# How an antibody Fv meets a helix-turn-helix protein

An arginine on one helix stands out at this site, meeting aspartates from the starting antibody's light chain. It belongs to the target, a helix-turn-helix domain-containing protein, and shares the surface with other arginines and lysines.

Target sequence: MKATFDPLNVDAALQGYPVSLSKPDRVVAAKVLTAQGLKAGDVAERLNVTDRQIERYKSAPMPEPEEPLVVDYEFCSSEQVLVRKATDLIRSLRTKDHMEVLGDCVDFCAWHPGLAAQVMCALALWADSGEWALRRTA

Starting Fv: VH: QVQLVQSGAEVKKPGASVKVSCKASGYTFTDYAIHWVRQAPGQGLEWMGWIQPYYGITNYAQKVQGRVTMTADTSTSTAYMDLRSLRSDDTAVYYCAREGEGGAMEVWGQGTTVTVSS VL: DIVMTQTPLSLSVTPGQPASISCKSSQSLLDSDDPDSLYWYLQKPGQPPQLLIYEVSNRASGVPDRFSGSGSGTDFTLKISRVEAEDVGIYYCMQALGTSPTFGQGTKVEIK

The predicted pose of the binder on its target:
């Protein structure tokens, strides 16, 4: 599998913003800045790396861009899907390391904020009522 | 399936130029650097330089700086090495090689013999 | 430039016996960001060089298990556990630290 770089991180770094760059990001940034005419010392200073690292980055294989983040803001109209998502979370807490589950939740919120908000509200209503109104008979 | 195929042997006189081609196939040509390495008769390997075709970035060995130009034609997936002002000590087999992970020269062309004599 | 020194320059081996080639660099190849930039190539008679080992100890695709690389810093070794007839040729170490890769002088391996 080819390494991937974050086009947004690279673009921010090229504009001089202080962003954290992965190694593939640094490879792409080094190639772009060199192609724009910057000398190795200036590129190294811009990217906060050594001149030696820049020389390796210039010849290194070109990484692929990460696919754009496609955030789905839509709300789900299916009560059955909401119940499934809520119960899947509960099952995960019983079967997986809690830090792993937390990471899964962060990803879910990042990619599906509308659905995540619905699931959070559903879980809060269930906790408040002491009842899983959408359980088996929903 | 990655393959580099080089142009045929050349015989040149001192002071002339030679342009060796290296046609790449089986991979995305612009993603990987092409190195040029030569080997004089009975001698070891000598690195001459590389080109990274994505932006056309080049780096030349100091010994040949000023006499060599490395180019790439992305429409034909072909790298070229143009060596000018030839001398008898430029007589060698010239190889192209694709750089892979970690700077290794993973895939080599078959070599092109260049003979410089009067 | 970093000078790469190979020993021995010539090696005659009985088939099935081990062989060992030393490569020493004039400067440390240690890098805080990457593994040591040390590579081994084999050039069989009449053929272009082929990659055997990259980054000190990793075998290239299709390279048999009898080849192994080791070392760090300035001292590196290529070992062939059982030399076969097809292993005949010239072995080169190479460094790719910084701007200019350099090769060792080569070690010719022959069968007795």
């Amino acid at each position: 599998m080819k390494a991937t770089f974050d086009p947004l991180n690279v673009d921010a770094a090229l504009q001089g913003y202080p962003v954290s760059l992965s190694k593939p990001d640094r490879v792409v940034a080094a190639k772009v800045l060199t192609a724009q005419g910057l000398k190795a010392g200036d590129v190294a200073e811009r990217l906060n790396v050594t001149d030696r690292q820049i020389e390796r980055y210039k010849s290194a294989p070109m990484p692929e861009p990460e696919e754009p983040l496609v955030v789905d803001y839509e709300f789900c109209s299916s009560e059955q899907v909401l119940v499934r998502k809520a119960t899947d979370l509960i099952r995960s807490l019983r079967t997986k390391d809690h830090m792993e589950v937390l990471g899964d939740c962060v990803d879910f919120c990042a990619w599906h904020p509308g659905l995540a908000a619905q699931v959070m509200c559903a879980l809060a209503l269930w906790a408040d009522s002491g009842e899983w109104a959408l359980r088996r008979t929903a | 399936q990655v393959q580099l195929v080089q142009s045929g042997a050349e015989v040149k006189k001192p002071g002339a130029s030679v342009k060796v081609s290296c046609k790449a196939s089986g991979y995305t040509f612009t993603d990987y650097a092409i190195h040029w390495v030569r080997q004089a008769p009975g001698q070891g390997l000598e690195w001459m330089g590389w080109i990274q075709p994505y932006y056309g970035i080049t780096n030349y060995a100091q010994k040949v700086q000023g006499r060599v130009t490395m180019t790439a034609d992305t429409s034909t997936s072909t790298a070229y090495m143009d060596l000018r002002s030839l001398r008898s000590d430029d007589t060698a087999v010239y190889y192209c090689a694709r750089e892979g992970e970690g700077g290794a020269m993973e895939v080599w062309g078959q070599g092109t013999t260049v003979t410089v004599s009067s | 430039d970093i000078v790469m020194t190979q020993t021995p320059l010539s090696l005659s081996v009985t088939p099935g016996q081990p062989a060992s080639i030393s490569c020493k660099s004039s400067q440390s190849l240690l890098d805080s960001d990457d593994p040591d930039s040390l590579y081994w190539y084999l050039q069989k008679p009449g053929q272009p060089p082929q990659l055997l080992i990259y980054e000190v100890s990793n075998r290239a695709s299709g390279v048999p298990d009898r080849f192994s690389g080791s070392g760090s810093g300035t001292d590196f070794t290529l070992k062939i556990s059982r030399v076969e007839a097809e292993d005949v040729g010239i072995y080169y170490c190479m460094q790719a630290l910084g701007t200019s890769p350099t090769f060792g002088q080569g070690t010719k391996v022959e069968i007795k």

All structures here are computed, and each outcome comes from comparing predicted interfaces rather than from measurement. Binder residues carry H: for the heavy chain or L: for the light, while target residues have no prefix. Numbering runs sequentially along each chain, not by an antibody scheme. Each variant is made from and compared with the parent sequence, the best design so far.

## H:W50H

H:Trp50, in CDR-H2, rests against Lys58 and Ser59. Does binding survive H:W50H intact?

No, predicted binding weakens sharply, and the swap is dropped. The model cannot place this variant reliably, so its contacts are unknown. Histidine's smaller, more polar ring may cover this patch less well than tryptophan's.

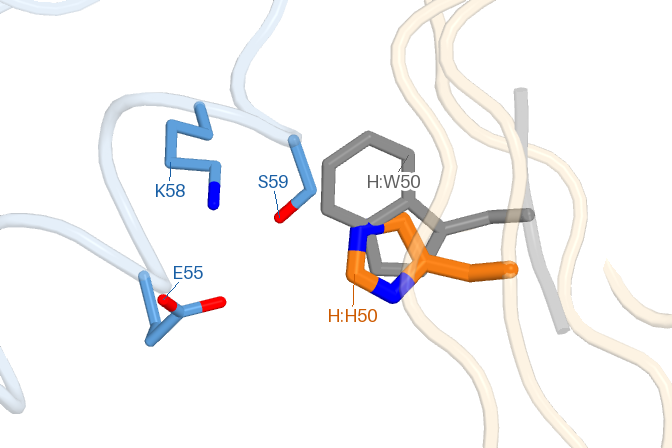
H:W50H beside Glu55, Lys58 and Ser59, with the old side chain gray, the new one orange and target residues blue. The close-ups each come from a single predicted structure, whose polar contacts are dashed; some don't hold up in repeat predictions, and the text doesn't count them.

## L:D33L

L:Asp33, in CDR-L1, forms a salt bridge with Arg26 and hydrogen bonds with Gln53 and Tyr57. What's the likely effect of L:D33L?

A large predicted loss in binding, so aspartate stays. No dependable arrangement of the complex emerges. Leucine offers neither charge nor side-chain hydrogen bonds, which probably suits these polar neighbours badly.

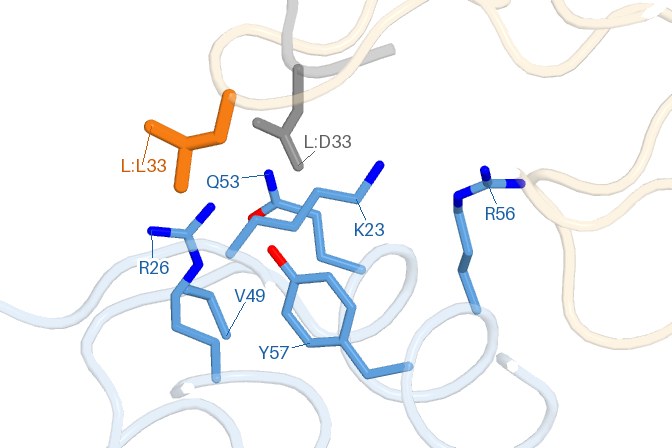
L:D33L with Arg26, Gln53 and Tyr57 among its neighbours.

## H:D31T and H:E99I

H:Asp31, in CDR-H1, pairs with Lys2 and meets Met62 through packing and a backbone hydrogen bond. H:Glu99, in CDR-H3, touches and hydrogen bonds to Ser59. Is the variant with H:D31T and H:E99I a poorer binder than the parent sequence?

No, it is predicted to be about equivalent, and neither swap is kept. H:Thr31 retains only the backbone bond, and H:Ile99 just grazes Ser59. The light chain gains hydrogen bonds to Thr50, Arg52 and Gln53 while losing a salt bridge to Lys23, so gains and losses may cancel.

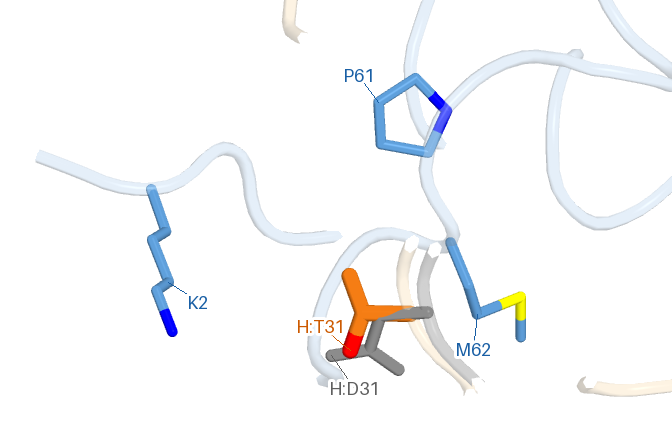
H:D31T near Lys2, Pro61 and Met62.

## L:D34G and L:T99I

L:Asp34, in CDR-L1, makes salt bridges with Lys23 and Arg56, and L:Thr99, in CDR-L3, leans on Glu55. Is binding gained or reduced with L:D34G and L:T99I?

Neither; modelled binding is essentially unchanged, and the parent sequence stands. L:Gly34 has no lasting contact, while L:Ile99 still meets Glu55. New packing between L:Asp33 and Tyr57 may help offset the missing salt bridges, but the swaps cannot be judged separately.

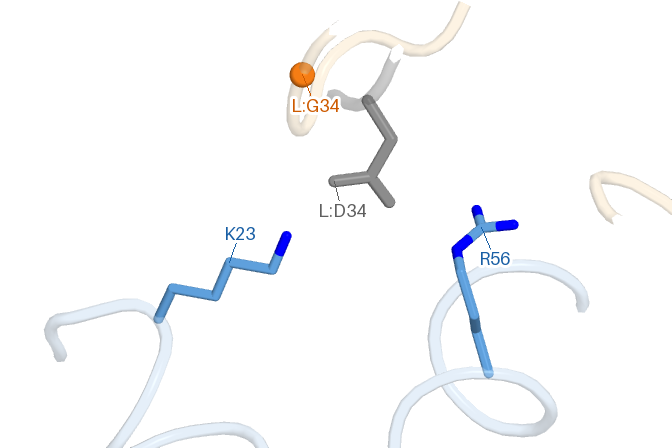
L:D34G beside Lys23 and Arg56.

## H:E99S and L:A96Q

H:Glu99 hydrogen bonds to Ser59, and L:Ala96, in CDR-L3, only brushes Arg56. Would you expect H:E99S with L:A96Q to destabilise the complex?

No, the complex is predicted to be stabilised, and both swaps enter the parent sequence. H:Ser99 bonds to the backbone of Ser59, while L:Gln96 lightly contacts Arg56 and Ser59. L:Asp31 adds contacts with Thr50 and Arg56, and L:Asp34 with Gln53, although CDR-H2 gives up some packing. A shorter residue at H:99 may let the light chain settle closer, but either swap could be responsible.

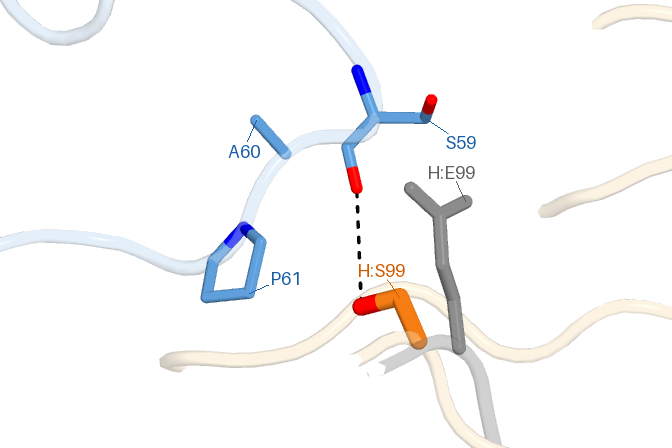
H:E99S next to Ser59, Ala60 and Pro61.

## H:E106D

H:Glu106, in CDR-H3, makes no consistent contact with the target. Would H:E106D strengthen the binder's grip?

Yes, computed binding strengthens, and the swap is carried forward. H:Asp106 has no regular target partner either, but H:Tyr55 regains packing on Val32, and L:Asp31 reaches Arg52 and the Gln53 backbone. Direct contacts do not explain the gain; the shorter side chain may alter how the loops sit.

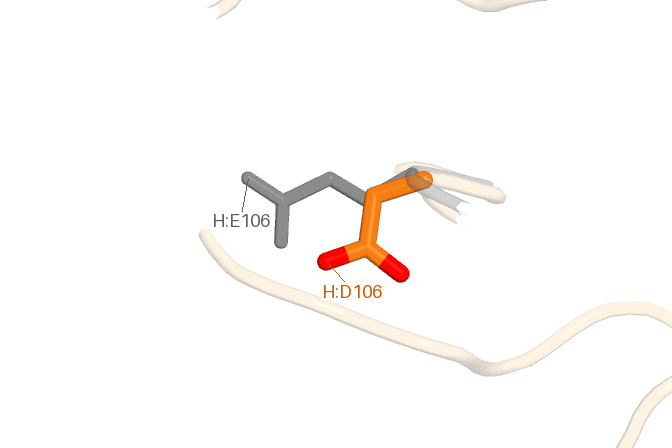
H:E106D, with no target residue near enough to draw.

## H:Y55R and L:L97T

H:Tyr55, in CDR-H2, lies against Lys31, Val32 and Ala35. L:Leu97, in CDR-L3, presses on Arg52 and hydrogen bonds to Arg56 through its backbone. Does binding come through H:Y55R and L:L97T intact?

No, it is predicted to weaken greatly, and both swaps are discarded. The modelled complex is too uncertain to read contacts from. Each swap replaces a good packing group with a more polar one, so either could contribute.

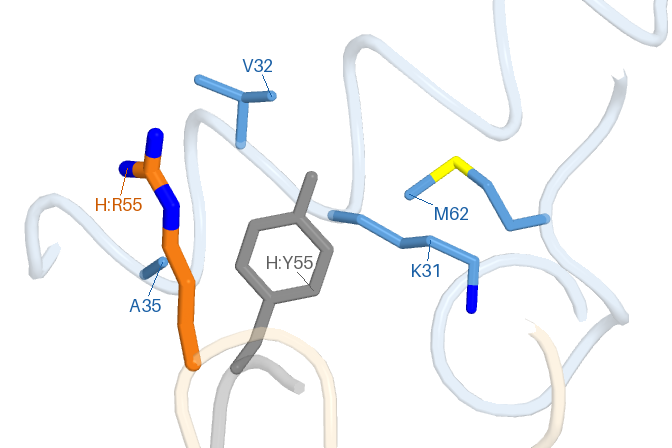
H:Y55R with Lys31, Val32, Ala35 and Met62.

## L:L97Y

L:Leu97 lays its side chain against Arg52, with its backbone bonded to Arg56. What's the likely effect of L:L97Y?

A steep loss in expected binding, so leucine remains. L:Tyr97 still lies on Arg52, but its backbone now bonds there instead of to Arg56. L:Gln27 and L:Asp31 lose contacts with Arg52, and L:Asp31 also lets go of Thr50. The bulky ring plausibly disturbs this network.

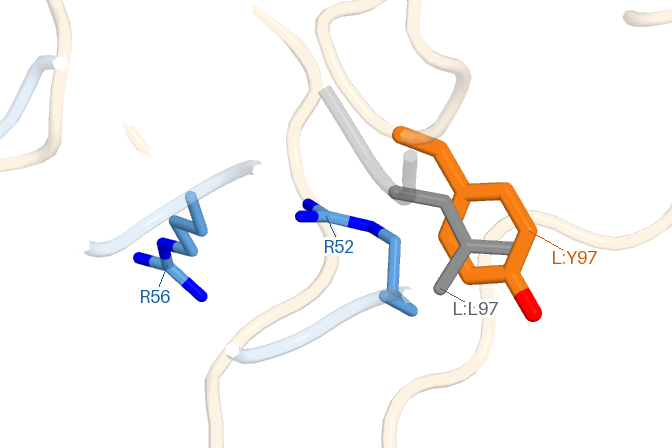
L:L97Y beside Arg52 and Arg56.

## H:Y55R

H:Tyr55 covers the helical patch of Lys31, Val32 and Ala35. Is the variant with H:Y55R alone a poorer binder than the parent sequence?

Yes, a far poorer one in the prediction, and it is set aside. H:Arg55 touches only Ala35, and L:Asp31 loses contacts with Arg52 and Gln53. A flexible, positive side chain near Lys31 is probably a poor substitute for a flat ring. This swap could be enough to explain the earlier loss alongside L:L97T.

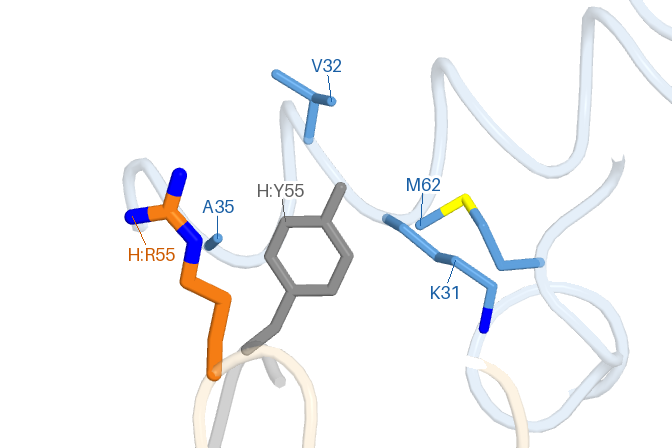
The single swap H:Y55R near Lys31, Val32 and Ala35.

## L:L97Q

L:Leu97 offers Arg52 a nonpolar surface and Arg56 a backbone bond. Is binding gained or reduced with L:L97Q?

Predicted binding is much reduced, and the parent sequence is retained. L:Gln97 keeps both contacts and even adds a hydrogen bond to Arg56, so its own contacts do not explain the result. Elsewhere, L:Asp31 slips off Arg52 and H:Tyr55 off Val32. Tyrosine also cost that Arg52 contact, suggesting that leucine's shape helps organise its neighbours.

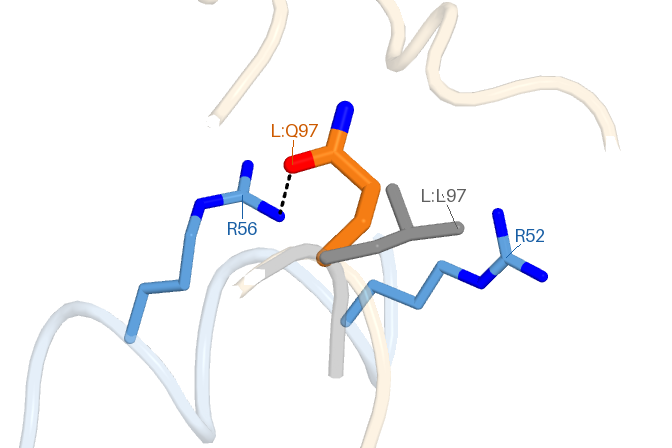
L:L97Q next to Arg52 and Arg56.

## H:I57W

H:Ile57, in CDR-H2, rests only on Thr34 in the parent sequence. Would you expect H:I57W to destabilise the complex?

No, the modelled complex is stabilised, and the swap joins the parent sequence. H:Trp57 spreads across Lys31, Thr34, Ala35 and Lys58. L:Asp34 gains a salt bridge with Arg26, though H:Tyr55 leaves Val32 and L:Asp31 loses its Gln53 bond. The broad indole probably helps by covering small helix residues and the hydrocarbon stems of the lysines.

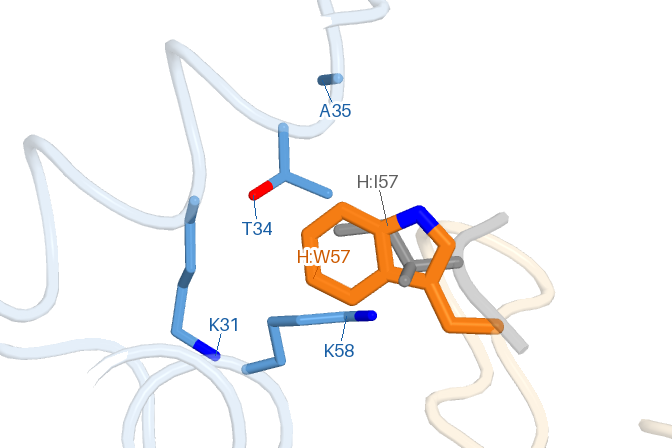
H:I57W among Lys31, Thr34, Ala35 and Lys58.

## H:D31T

H:Asp31 still forms its salt bridge with Lys2 and contacts Met62. Would H:D31T alone strengthen the grip on the target?

No, the predicted grip weakens, and aspartate is kept. H:Thr31 preserves the backbone bond and lies against Pro61 and Met62, but the salt bridge disappears, as does H:Tyr32's contact with Lys2. Releasing that lysine is the likely cost. Earlier, the accompanying H:E99I or the different parent sequence may have masked it.

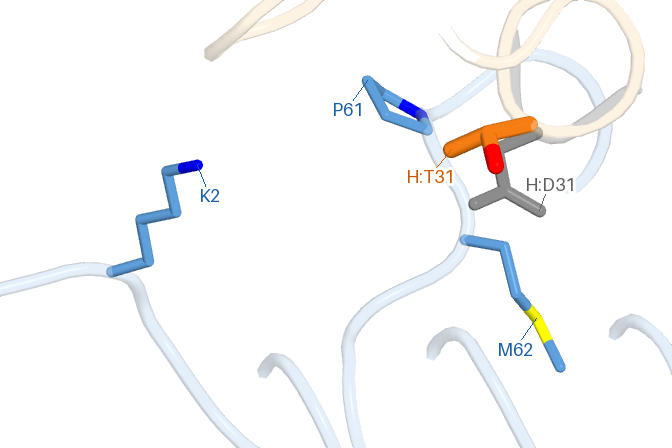
The single swap H:D31T beside Lys2, Pro61 and Met62.

## L:D34T

L:Asp34 now makes salt bridges with Arg26 and Arg56, and both touches and hydrogen bonds to Gln53 and Tyr57. Does binding survive L:D34T intact?

No, computed binding weakens, so the swap is not adopted. L:Thr34 only leans on Lys23. Its neighbours pick up bonds to Gln53 and Tyr57, but other contacts with Thr50 and Arg56 fall away. Glycine was tolerated here alongside L:T99I, perhaps because the aspartate was less connected then or because the partner swap compensated.

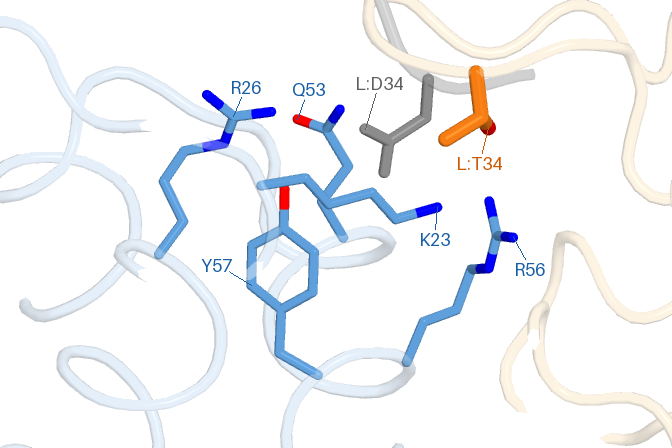
L:D34T with Lys23, Arg26, Gln53, Arg56 and Tyr57.

## L:D31Y

L:Asp31, in CDR-L1, hydrogen bonds to Thr50 and sits against Arg56 in a salt bridge. What's the likely effect of L:D31Y?

A major loss in predicted binding, leaving the parent sequence unchanged. L:Tyr31 touches and bonds to Thr50 and Gln53 but no longer holds Arg56, and L:Asp34 loses contacts with Gln53 and Tyr57. The ring's new contacts apparently cannot repay the missing charge and the disturbance to the loop.

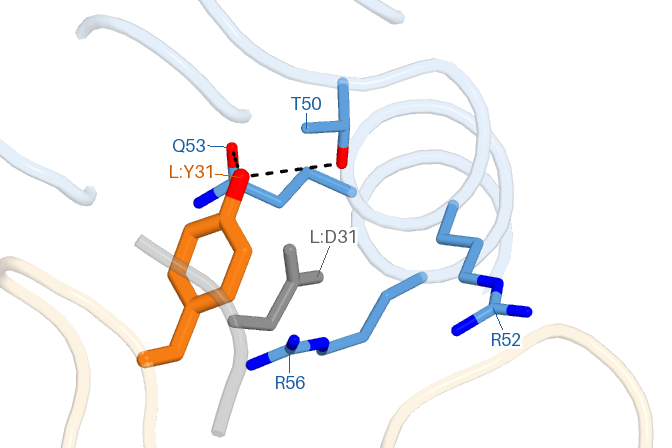
L:D31Y near Thr50, Arg52, Gln53 and Arg56.

## H:Y55A and L:D33E

H:Tyr55 lies on Lys31 and Ala35, while L:Asp33 pairs with Arg26 and bonds to Gln53. Does combining H:Y55A and L:D33E make a poorer binder than the parent sequence?

Yes, the variant is predicted to be much poorer and is dropped. H:Ala55 makes no sustained contact, L:Glu33 scarcely reaches Arg26, and L:Asp31 loses packing against Arg56. The absent ring and the longer acid may both matter, but their shares cannot be separated.

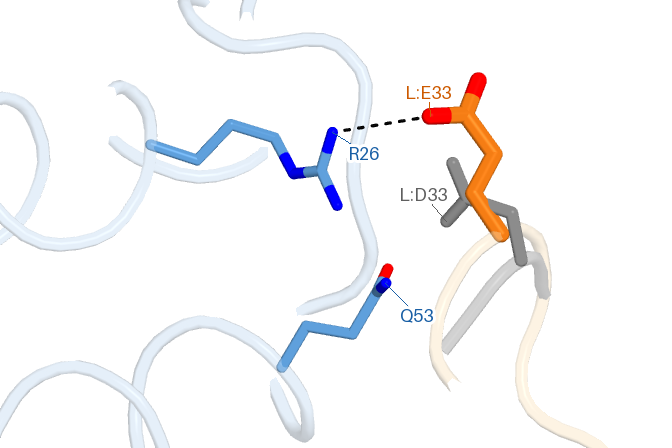
L:D33E beside Arg26 and Gln53.

## H:Y32G and H:Q52G

H:Tyr32, in CDR-H1, rests on Lys2 and Pro61, while H:Gln52, in CDR-H2, only skims Lys58. Is binding gained or reduced with H:Y32G and H:Q52G?

Modelled binding is heavily reduced, and neither swap is kept. H:Gly32 has faint contact with Ser59, Ala60 and Pro61, and H:Gly52 has none that persists. H:Ala33 gains a backbone bond to Ser59, but some packing on Met62, Lys31 and Arg56 is lost. Removing the ring is a plausible cause, though either glycine could also loosen its loop.

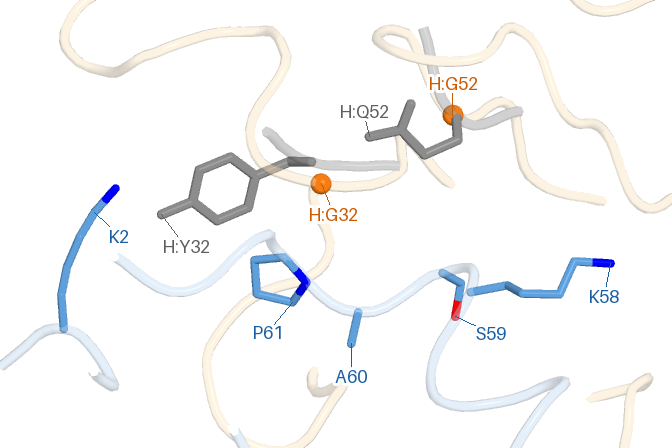
H:Y32G and H:Q52G with Lys2, Lys58, Ser59, Ala60 and Pro61.

## H:S99G

H:Ser99 hydrogen bonds to the backbone of Ser59. Would you expect H:S99G to destabilise the complex?

No, predicted stability stays about the same, and serine remains. H:Gly99 merely brushes Ser59 and Pro61. The hydrogen bond therefore seems dispensable, and any earlier benefit from H:E99S may have come from removing glutamate.

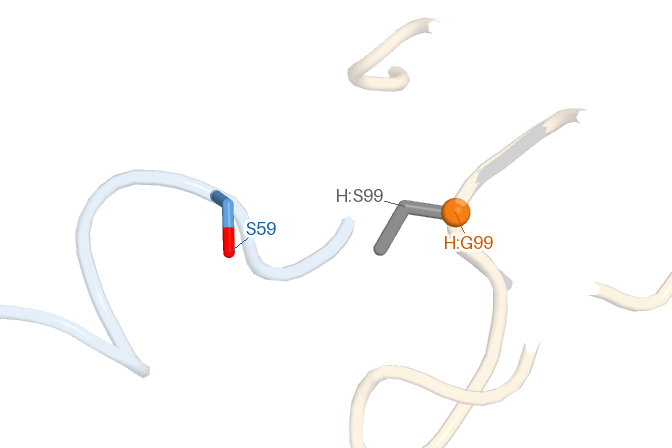
H:S99G next to Ser59.

## Which design comes out best?

The best design carries H:I57W, H:E99S, H:E106D and L:A96Q. It is predicted to bind far better than the starting Fv, with moderate confidence in the modelled interface.

Final Fv: VH: QVQLVQSGAEVKKPGASVKVSCKASGYTFTDYAIHWVRQAPGQGLEWMGWIQPYYGWTNYAQKVQGRVTMTADTSTSTAYMDLRSLRSDDTAVYYCARSGEGGAMDVWGQGTTVTVSS VL: DIVMTQTPLSLSVTPGQPASISCKSSQSLLDSDDPDSLYWYLQKPGQPPQLLIYEVSNRASGVPDRFSGSGSGTDFTLKISRVEAEDVGIYYCMQQLGTSPTFGQGTKVEIK

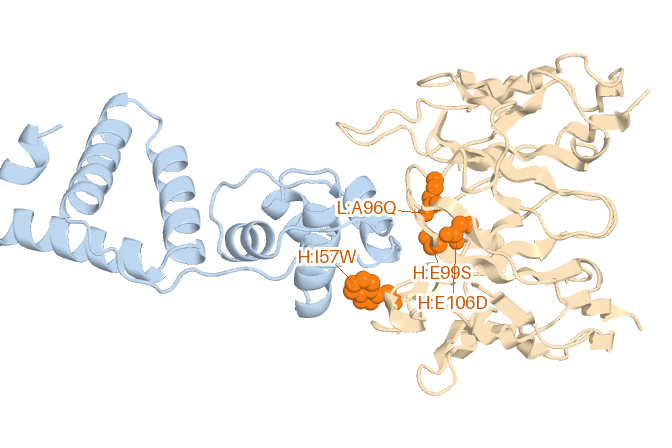
The final complex, with the target pale blue, the binder pale orange and side chains that differ from the start as orange spheres.

## What does this target want from a binder?

On the light chain, the predictions favor short acidic side chains at L:31, L:33 and L:34, where aspartates engage Arg26, Arg56 and their polar neighbours. They also favor leucine at L:97 against Arg52, over both tyrosine and glutamine.

On the heavy chain, they favor broad aromatic rings: H:Trp50 on Lys58 and Ser59, H:Tyr55 and H:Trp57 along the helix from Lys31 to Ala35, and probably H:Tyr32 on Lys2 and Pro61. Aspartate is preferred at H:31, facing Lys2, and at H:106, where it seems to act indirectly. Serine and glycine serve about equally at H:99, while the value of L:Gln96 alone is untested.

The predictions argue against shrinking those rings, placing arginine at H:55, or replacing the interface aspartates with neutral residues. An added hydrogen bond is no guarantee of improvement here, especially when neighbouring contacts are lost with it.